The binder covered a patch of a cupin domain-containing protein from Eubacteriales made up of a helix near the start of the chain, a long loop beyond it, and parts of neighbouring strands. Exposed nonpolar side chains lay among acidic and basic ones across this surface. The binder was a 70-residue miniprotein with two helices joined by a loop. All structures and binding effects described here were predicted by computation rather than measured in a laboratory.

Target sequence: MSSFDIIYSKEIDEAFKIEKRQYLTGDLKIPQILNHINDNNVEIGISRYKDYGVEAPHYHTEVSEYHIILKGATKYVDISNGNEYNFKEGDFYIIRPNTIYVQKSLKGTEILFIKVPGKNDKVKSQITEKIKKWLEIWENKWD

Starting binder: LNVDLKALSQAELEALFREALKEFFKQREKAANPKVDLDDVHNDDIAEPVIDARRDVAEIFSELMRRARQ

In silico complex, binder last:
């Protein structure tokens, strides 16, 4: 009968008043506040950083993470090689499996992410003093 | 949450939502830990009271959104 699965933008915006990340599709381990569309193949979500935000170091063993920056700017460090990346509105990038990274985002940044497969394969990595220092403020560089 | 949400007046539902939100944010503050991403719906390390409070908010939010679509 119905061929559309829909989440309206006003519902997404209301949910963002409560949490910084909204999963739109996926096979979620625990329920989120916003109802999502169940999908076993792909996890799609949006992060909105109302304030300067950080993501702890981690990697995925199988998942490729696709990203597009909808607003603002975000920075990454690939821990294994020390490369620092700066991304801004309109940039698209893929983080391949087994890439240990840490991330920080400017206030007002919005990122669409897509994880394929939509699998819970995240492995947390140690938060070192060098990582803590880099995350303290936007301006710190990875040396 | 063992309440028939559809039976509540709009004012009652909104009041229940505010109380559920207060509890959710209280539990998030108690569970705050740099090593735990409380926004990650796949995170095994999230404390059960956070998950329970989040589930309560989610049920009320879903009813609020259902009413708003009508």

In the starting model, the binder's helices lay against the target's Ile18 and Ile33 and formed salt bridges with its Glu11 and Glu19. The binder's loop reached across the target's Tyr23, Leu28 and Ile30 toward several basic residues. Each variant was built on the running best, initially this design, and compared with it.

## Position 15

Changing Ala15 to Lys, in the binder's first helix, was predicted to be neutral for binding. Neither side chain made steady contact with the target, so the added length and charge apparently had nothing to act on. The change was not kept.

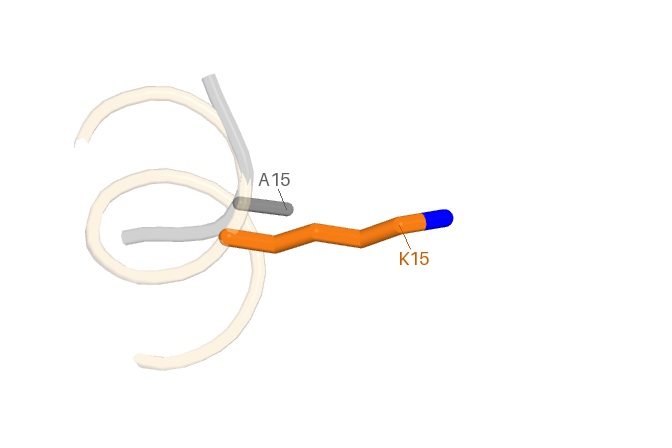
Ala15 to Lys, with the old side chain gray and the new one orange; target residues, blue in these close-ups, are too distant to appear here. The close-ups each come from a single predicted structure, whose polar contacts are dashed; the description keeps to bonds found in a majority of the models.

## Position 21

Following the change of Leu21 to Trp in the first helix, the binder was predicted to bind much more weakly. Leucine had rested against the target's Ile18, whereas the variant could not be placed reliably on the target. Tryptophan's rigid double ring was probably too bulky for a spot shared with other nonpolar side chains. Leucine stayed.

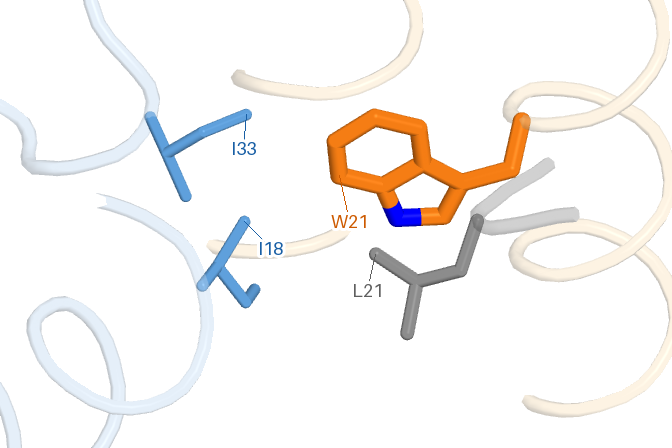
Leu21 to Trp, with the target's Ile18 and Ile33.

## Position 40

Relative to the running best, changing the loop residue Asp40 to Trp made a far poorer predicted binder. A salt bridge to the target's Lys122 gave way to glancing contact with its Glu19 and Ile30. The binder's Phe24 and Asp39 also lost contacts, although its Val41 and Arg54 gained some. The large ring may have unsettled its surroundings while burying little of itself. It was discarded.

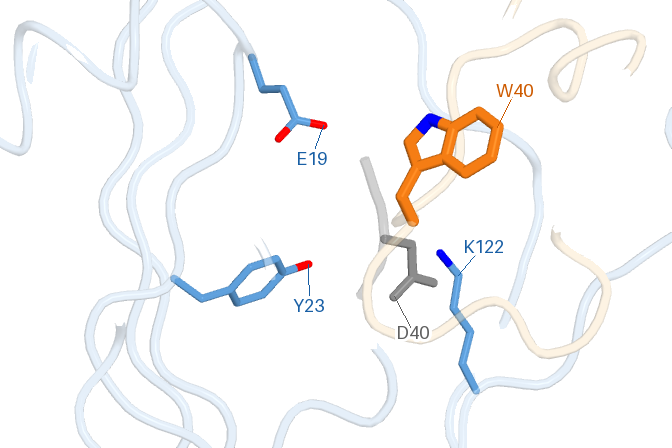
Asp40 to Trp, with the target's Glu19, Tyr23 and Lys122.

## Position 51

With Ile51 changed to Lys in the second helix, the modelled grip on the target loosened. Both side chains touched the target's Ile30. Lysine can pack through its carbon chain, but it is flexible and ends in a charge, which probably suited this nonpolar partner less well. Isoleucine was retained.

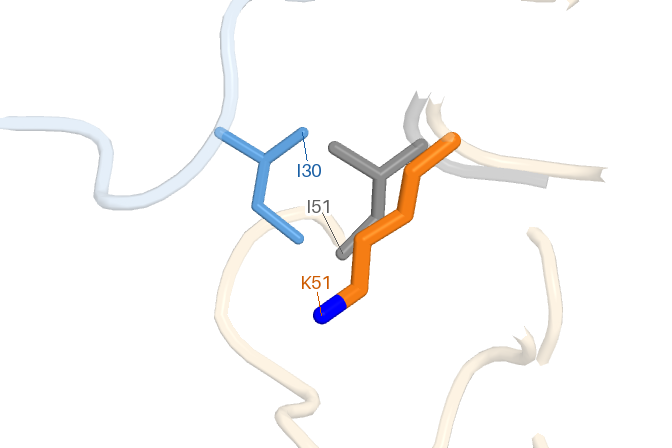
Ile51 to Lys, with the target's Ile30.

## Positions 54 and 61

Changing Arg54 to Ala and Phe61 to Ile, both in the second helix, was predicted to be strongly unfavorable for binding. Arginine had paired with the target's Glu19 and lain along its Gln32 and Ile33. Phenylalanine had covered the target's Glu14, Ala15, Ile18, Ile33 and Leu34. With both shortened, no dependable complex emerged. Either loss could have been responsible, and neither change was kept.

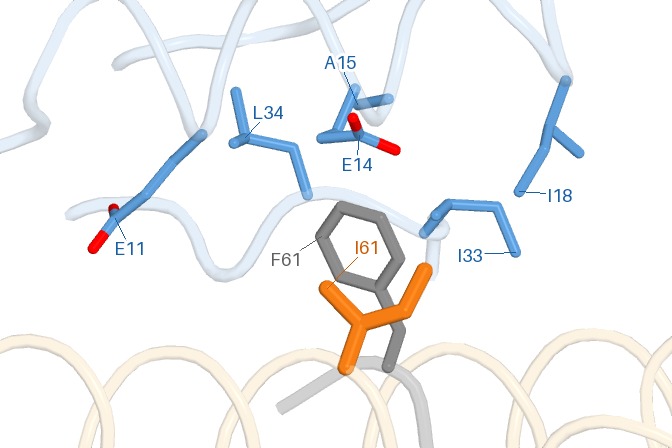
Phe61 to Ile, with the target's Glu11, Glu14, Ala15, Ile18, Ile33 and Leu34.

## Positions 21 and 25

After Leu21 to Val and Phe25 to Tyr in the first helix, the binder was expected to bind about as strongly as before. Valine only grazed the target's Ile18. Tyrosine preserved the ring's packing there and added hydrogen bonds to the target backbone at Lys17 and Ile18. Gains and losses may have cancelled, or both changes may have been harmless. The running best stood.

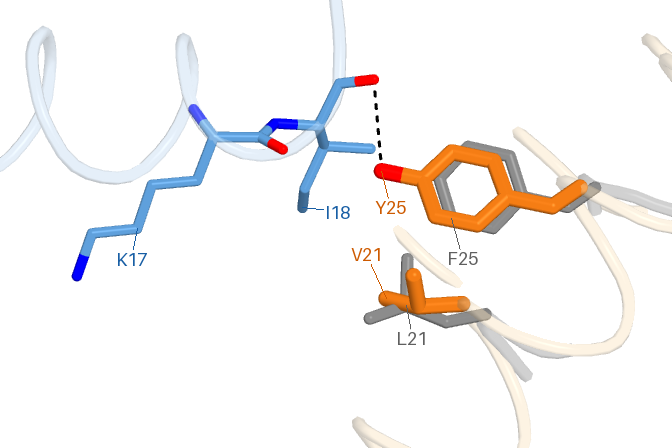
Leu21 to Val and Phe25 to Tyr, with the target's Lys17 and Ile18.

## Positions 54 and 65

Arg54 to Lys with Met65 to Ala, both in the second helix, gave a much poorer predicted binder than the running best. The model found no convincing placement. Lysine retained the charge but lacked arginine's flat, hydrogen-bonding tip for the target's Glu19, while alanine lacked methionine's reach toward the target's Glu11 and Glu14. Their effects could not be separated, and both were dropped.

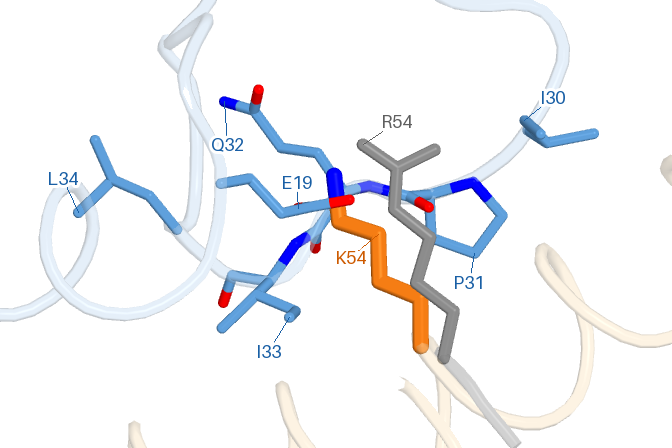
Arg54 to Lys, laid onto the earlier design's pose, with the target's Glu19 and Ile30 through Leu34.

## Positions 28 and 69

With Arg28 to Met in the first helix and Arg69 to Ile in the second, the predicted grip loosened sharply. Methionine lost the salt bridge to the target's Glu19 and made no lasting contact. Isoleucine touched the target's Tyr8, Lys10 and Glu11 but could not pair with the glutamate's charge. The binder's Phe24 and Phe25 also slipped off the target's Ile18, suggesting that one or both arginines helped seat the helices. Both arginines stayed.

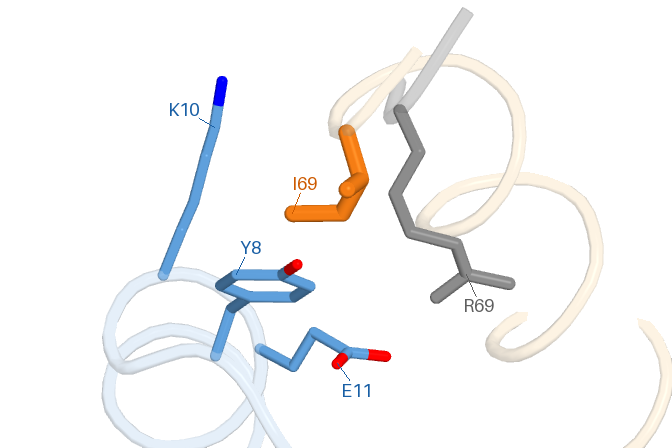
Arg69 to Ile, with the target's Tyr8, Lys10 and Glu11.

## Positions 44 and 69

Combining Asp44 to Glu in the loop with Arg69 to Ser in the second helix was computed to be very unfavorable for binding. The variant's position on the target was uncertain. Glutamate preserved the charge that had paired with the target's Lys29, whereas serine gave up both charge and reach near its Glu11 and Tyr8. That made serine the likelier cause, although it was not tested alone. The pair was set aside.

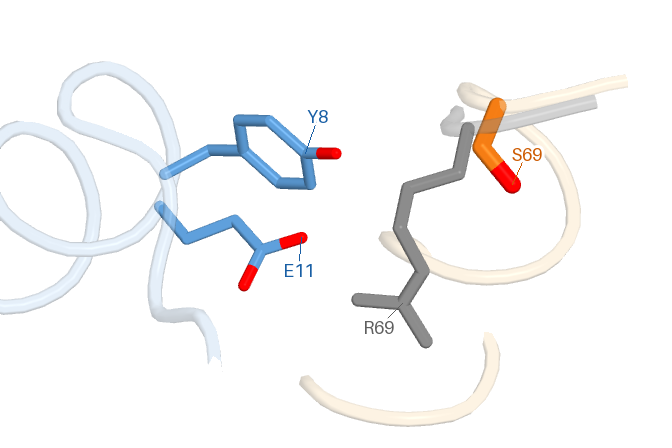
Arg69 to Ser, laid onto the earlier design's pose, with the target's Tyr8 and Glu11.

## Position 40

Following Asp40 to Tyr in the loop, predicted binding was about as strong as before. Like tryptophan, tyrosine gave up the salt bridge to the target's Lys122 and only brushed its Glu19 and Ile30, so losing that bridge could not by itself explain the tryptophan result. Here the binder's Asp37 gained a salt bridge to the target's Lys20 and its Asp39 a hydrogen bond to the target's Tyr23. These perhaps offset the losses, which included the binder's Arg28 salt bridge. Aspartate remained.

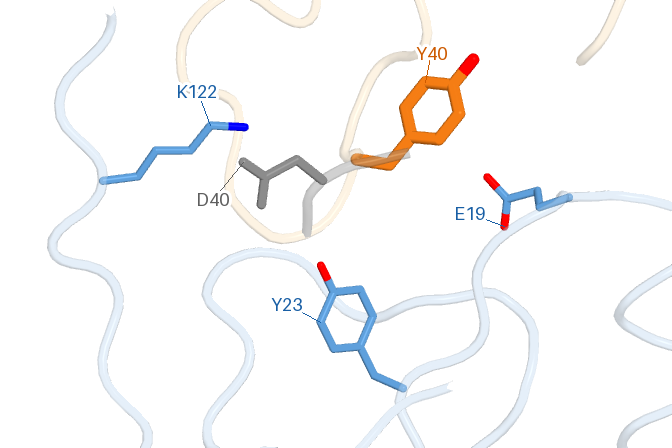
Asp40 to Tyr, with the target's Glu19, Tyr23 and Lys122.

## Position 65

Against the running best, Met65 to Glu in the second helix made a poorer predicted binder. Neutral methionine had lain against the target's Glu11 and Glu14. Glutamate touched only Glu11 and brought a negative charge close to it, so repulsion and reduced packing were both plausible causes. Methionine was kept.

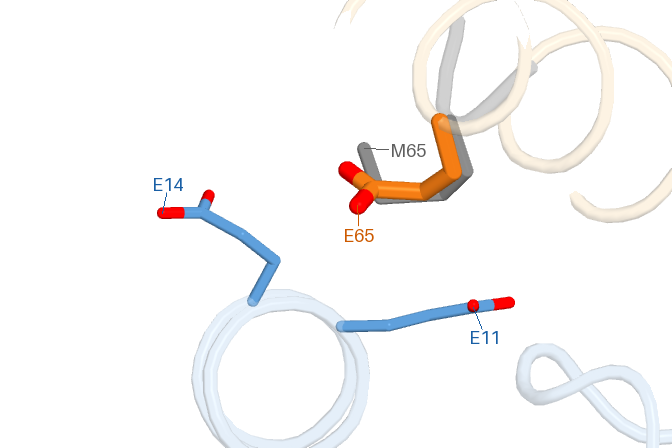
Met65 to Glu, with the target's Glu11 and Glu14.

## Positions 47 and 48

With Ala47 to Pro and Glu48 to Gln, where the loop met the second helix, the modelled grip tightened. Neither position held a steady target contact before or after. Elsewhere, the binder's Phe17 reached the target's Ile18 and its Asp39 the target's Arg21, while its Phe24 and Ser62 each lost a contact. These shifts did not clearly explain the gain. Proline may have stiffened the junction, or removing a negative charge may have helped. Both changes were carried forward in the new running best.

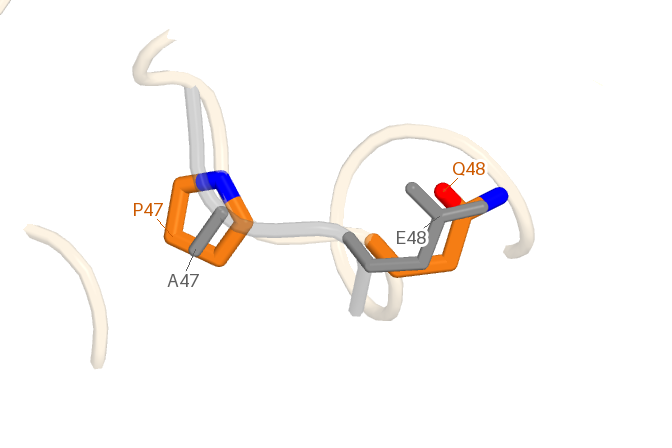
Ala47 to Pro and Glu48 to Gln, with no target residue near enough to be drawn.

## Positions 51 and 69

Changing Ile51 to Asp and Arg69 to His in the second helix was predicted to be highly unfavorable for binding. Aspartate lost touch with the target's Pro31 and, like lysine earlier, set a charge beside its Ile30. Histidine touched the target's Tyr8 and Glu11 but, being shorter and mostly uncharged, did not replace the salt bridge. Either could have contributed, and neither was adopted.

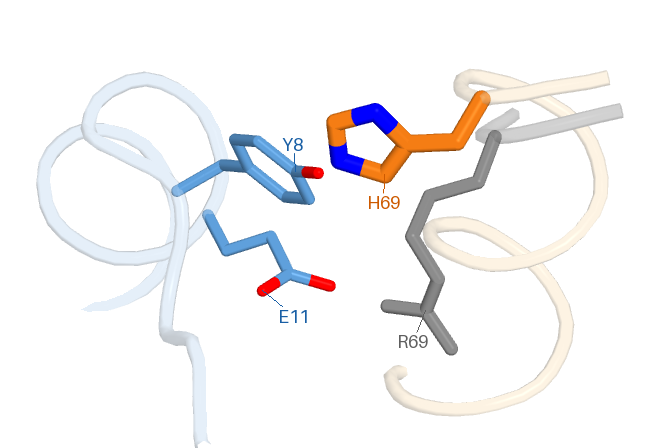
Arg69 to His, with the target's Tyr8 and Glu11.

## Position 57

After Val57 to Ile in the second helix, the binder was expected to bind far more weakly. Both residues packed against the target's Ile33. Farther along the helix, however, the binder's Phe61 lost the target's Ile18 and its Met65 lost the target's Glu14. One extra carbon in a snug site may have been enough to lever the helix away. Valine stayed.

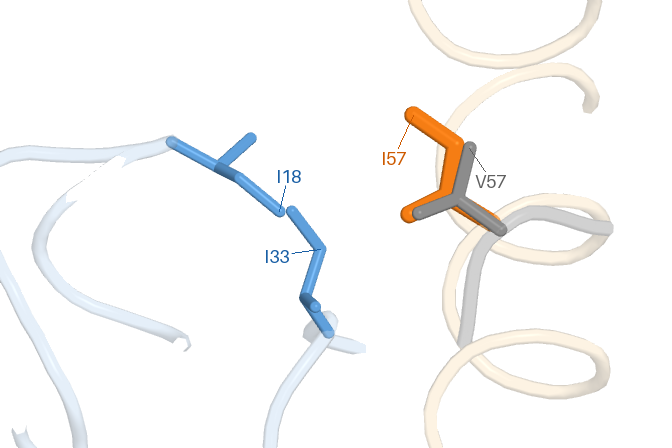
Val57 to Ile, with the target's Ile18 and Ile33.

## Position 39

Asp39 to Trp in the loop made a predicted binder roughly equivalent to the running best. Tryptophan removed a negative charge near the target's Glu19 and spread over its Lys20, Arg21 and Glu55. Meanwhile, the binder's Asp37 lost its salt bridge to the target's Arg21, and its Val41 lost a backbone hydrogen bond. The new packing seemed only to balance these costs, and the change was not kept.

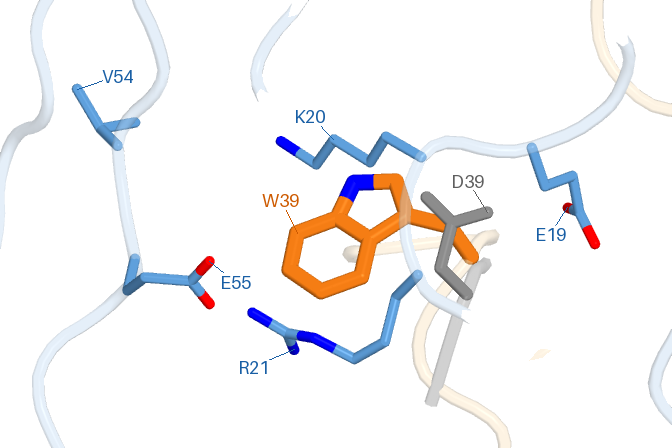
Asp39 to Trp, with the target's Glu19, Lys20, Arg21, Val54 and Glu55.

## Position 41

With Val41 changed to Leu in the loop, the predicted grip neither tightened nor loosened appreciably. Leucine still touched the target's Tyr23 and Ile30, exchanged its Leu28 for its Gln32, and added a backbone hydrogen bond to its Lys29. The loop apparently had room to accommodate a larger nonpolar residue. Valine was retained.

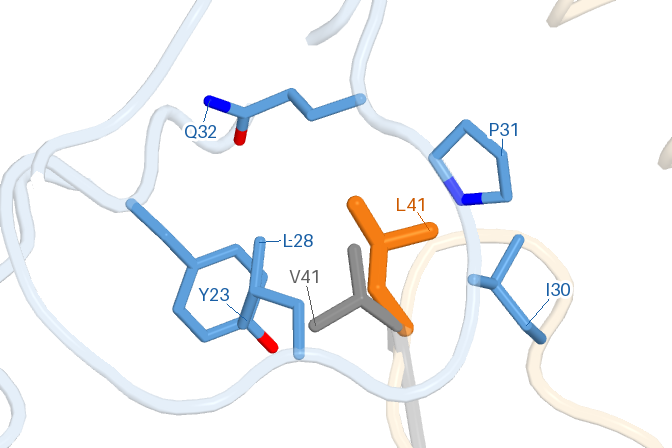
Val41 to Leu, with the target's Tyr23, Leu28, Ile30, Pro31 and Gln32.

## Positions 17 and 54

Phe17 to Leu in the first helix with Arg54 to Tyr in the second was computed to be strongly unfavorable for binding. No trustworthy bound arrangement was found. Phenylalanine had touched the target's Ile18, and tyrosine could not reproduce arginine's salt bridge to the target's Glu19. Every replacement of Arg54 had now ended this way, which pointed to the arginine, although each came with a second change. Both changes were dropped.

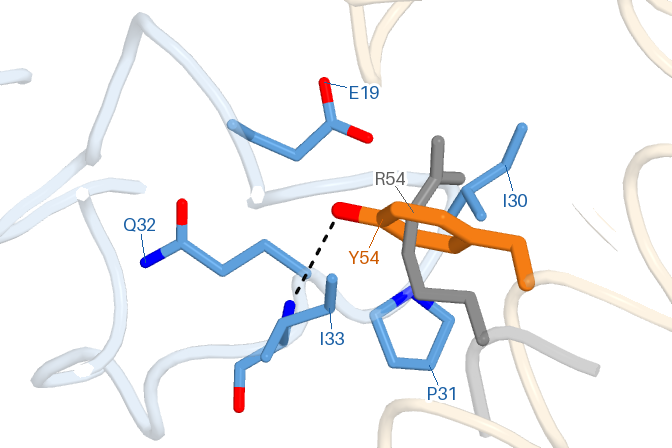
Arg54 to Tyr, with the target's Glu19 and Ile30 through Ile33.

## Positions 51 and 61

Following Ile51 to Val and Phe61 to Leu in the second helix, the binder was predicted to bind about as strongly as before. Valine maintained nonpolar contact with the target's Ile30 and Pro31. Leucine kept only the target's Glu14 and Ala15 from phenylalanine's broad footprint. The contacts did not explain why this cost so little, but the aromatic ring appeared dispensable in this setting. The running best was unchanged.

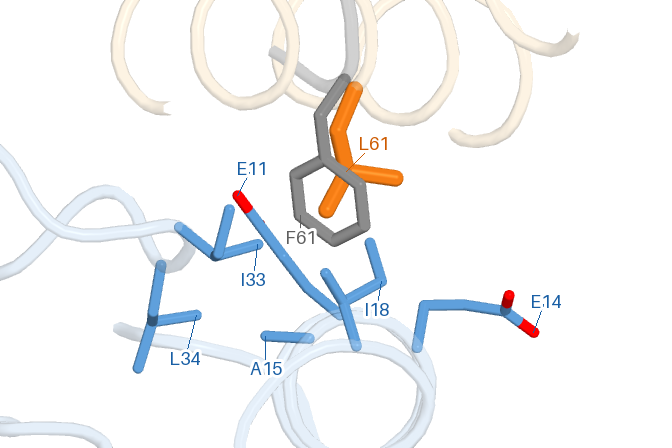
Phe61 to Leu, with the target's Glu11, Glu14, Ala15, Ile18, Ile33 and Leu34.

## Position 35

Relative to the running best, Lys35 to Tyr in the loop made a better predicted binder. Lysine had only skimmed the target's Lys124, a residue of like charge. Tyrosine settled against the target's Ile127, Lys132 and Leu135, a patch the starting binder had not used, and the binder's Asp37 gained a salt bridge to the target's Lys20. The ring probably helped by covering nonpolar surface, including the carbon chain of Lys132. The change was carried forward.

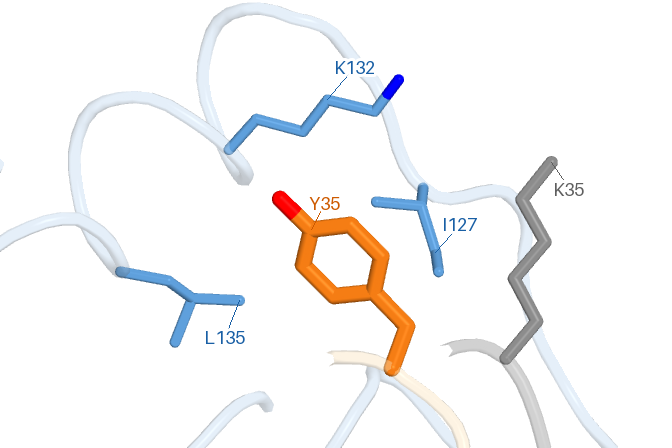
Lys35 to Tyr, with the target's Ile127, Lys132 and Leu135.

## The design and its target

The best design overall carried Lys35 to Tyr, Ala47 to Pro and Glu48 to Gln. It was predicted to bind far better than the starting design, and its interface was modelled with confidence.

Final binder: LNVDLKALSQAELEALFREALKEFFKQREKAANPYVDLDDVHNDDIPQPVIDARRDVAEIFSELMRRARQ

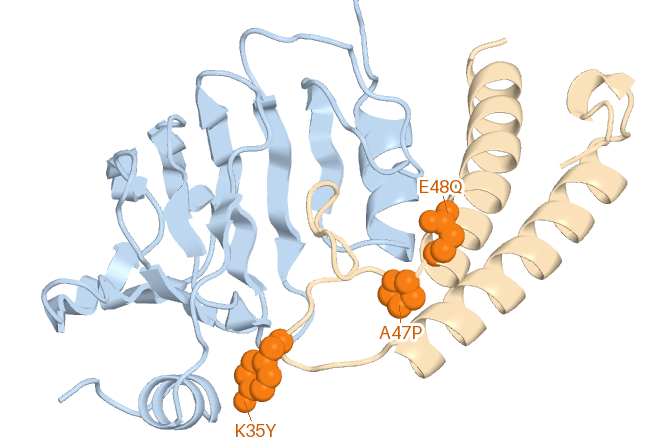
The final complex, with the target pale blue, the binder pale orange and the side chains that differ from the start as orange spheres.

The predictions favored closely fitted nonpolar side chains over the target's Ile18 and Ile33, supplied by the binder's Leu21, Phe24, Phe25, Val57, Ala58 and Phe61. The target's Ile30 suited valine or leucine at binder position 41 and isoleucine or valine at 51. Around this core, they favored keeping the binder's Arg54 and probably Arg28 opposite the target's Glu19, and its Arg69 opposite the target's Glu11, though this evidence came from paired changes. Neutral methionine suited binder position 65.

In and beside the binder's loop, the predictions favored tyrosine at 35 against the target's Ile127 and Leu135, and Pro47 together with Gln48. The loop's aspartates complemented the target's basic residues, although those at 39 and 40 could be replaced. The changes to avoid in the binder were tryptophan at 21 or 40, extra bulk at 57, a charge at 51 and an acidic side chain at 65.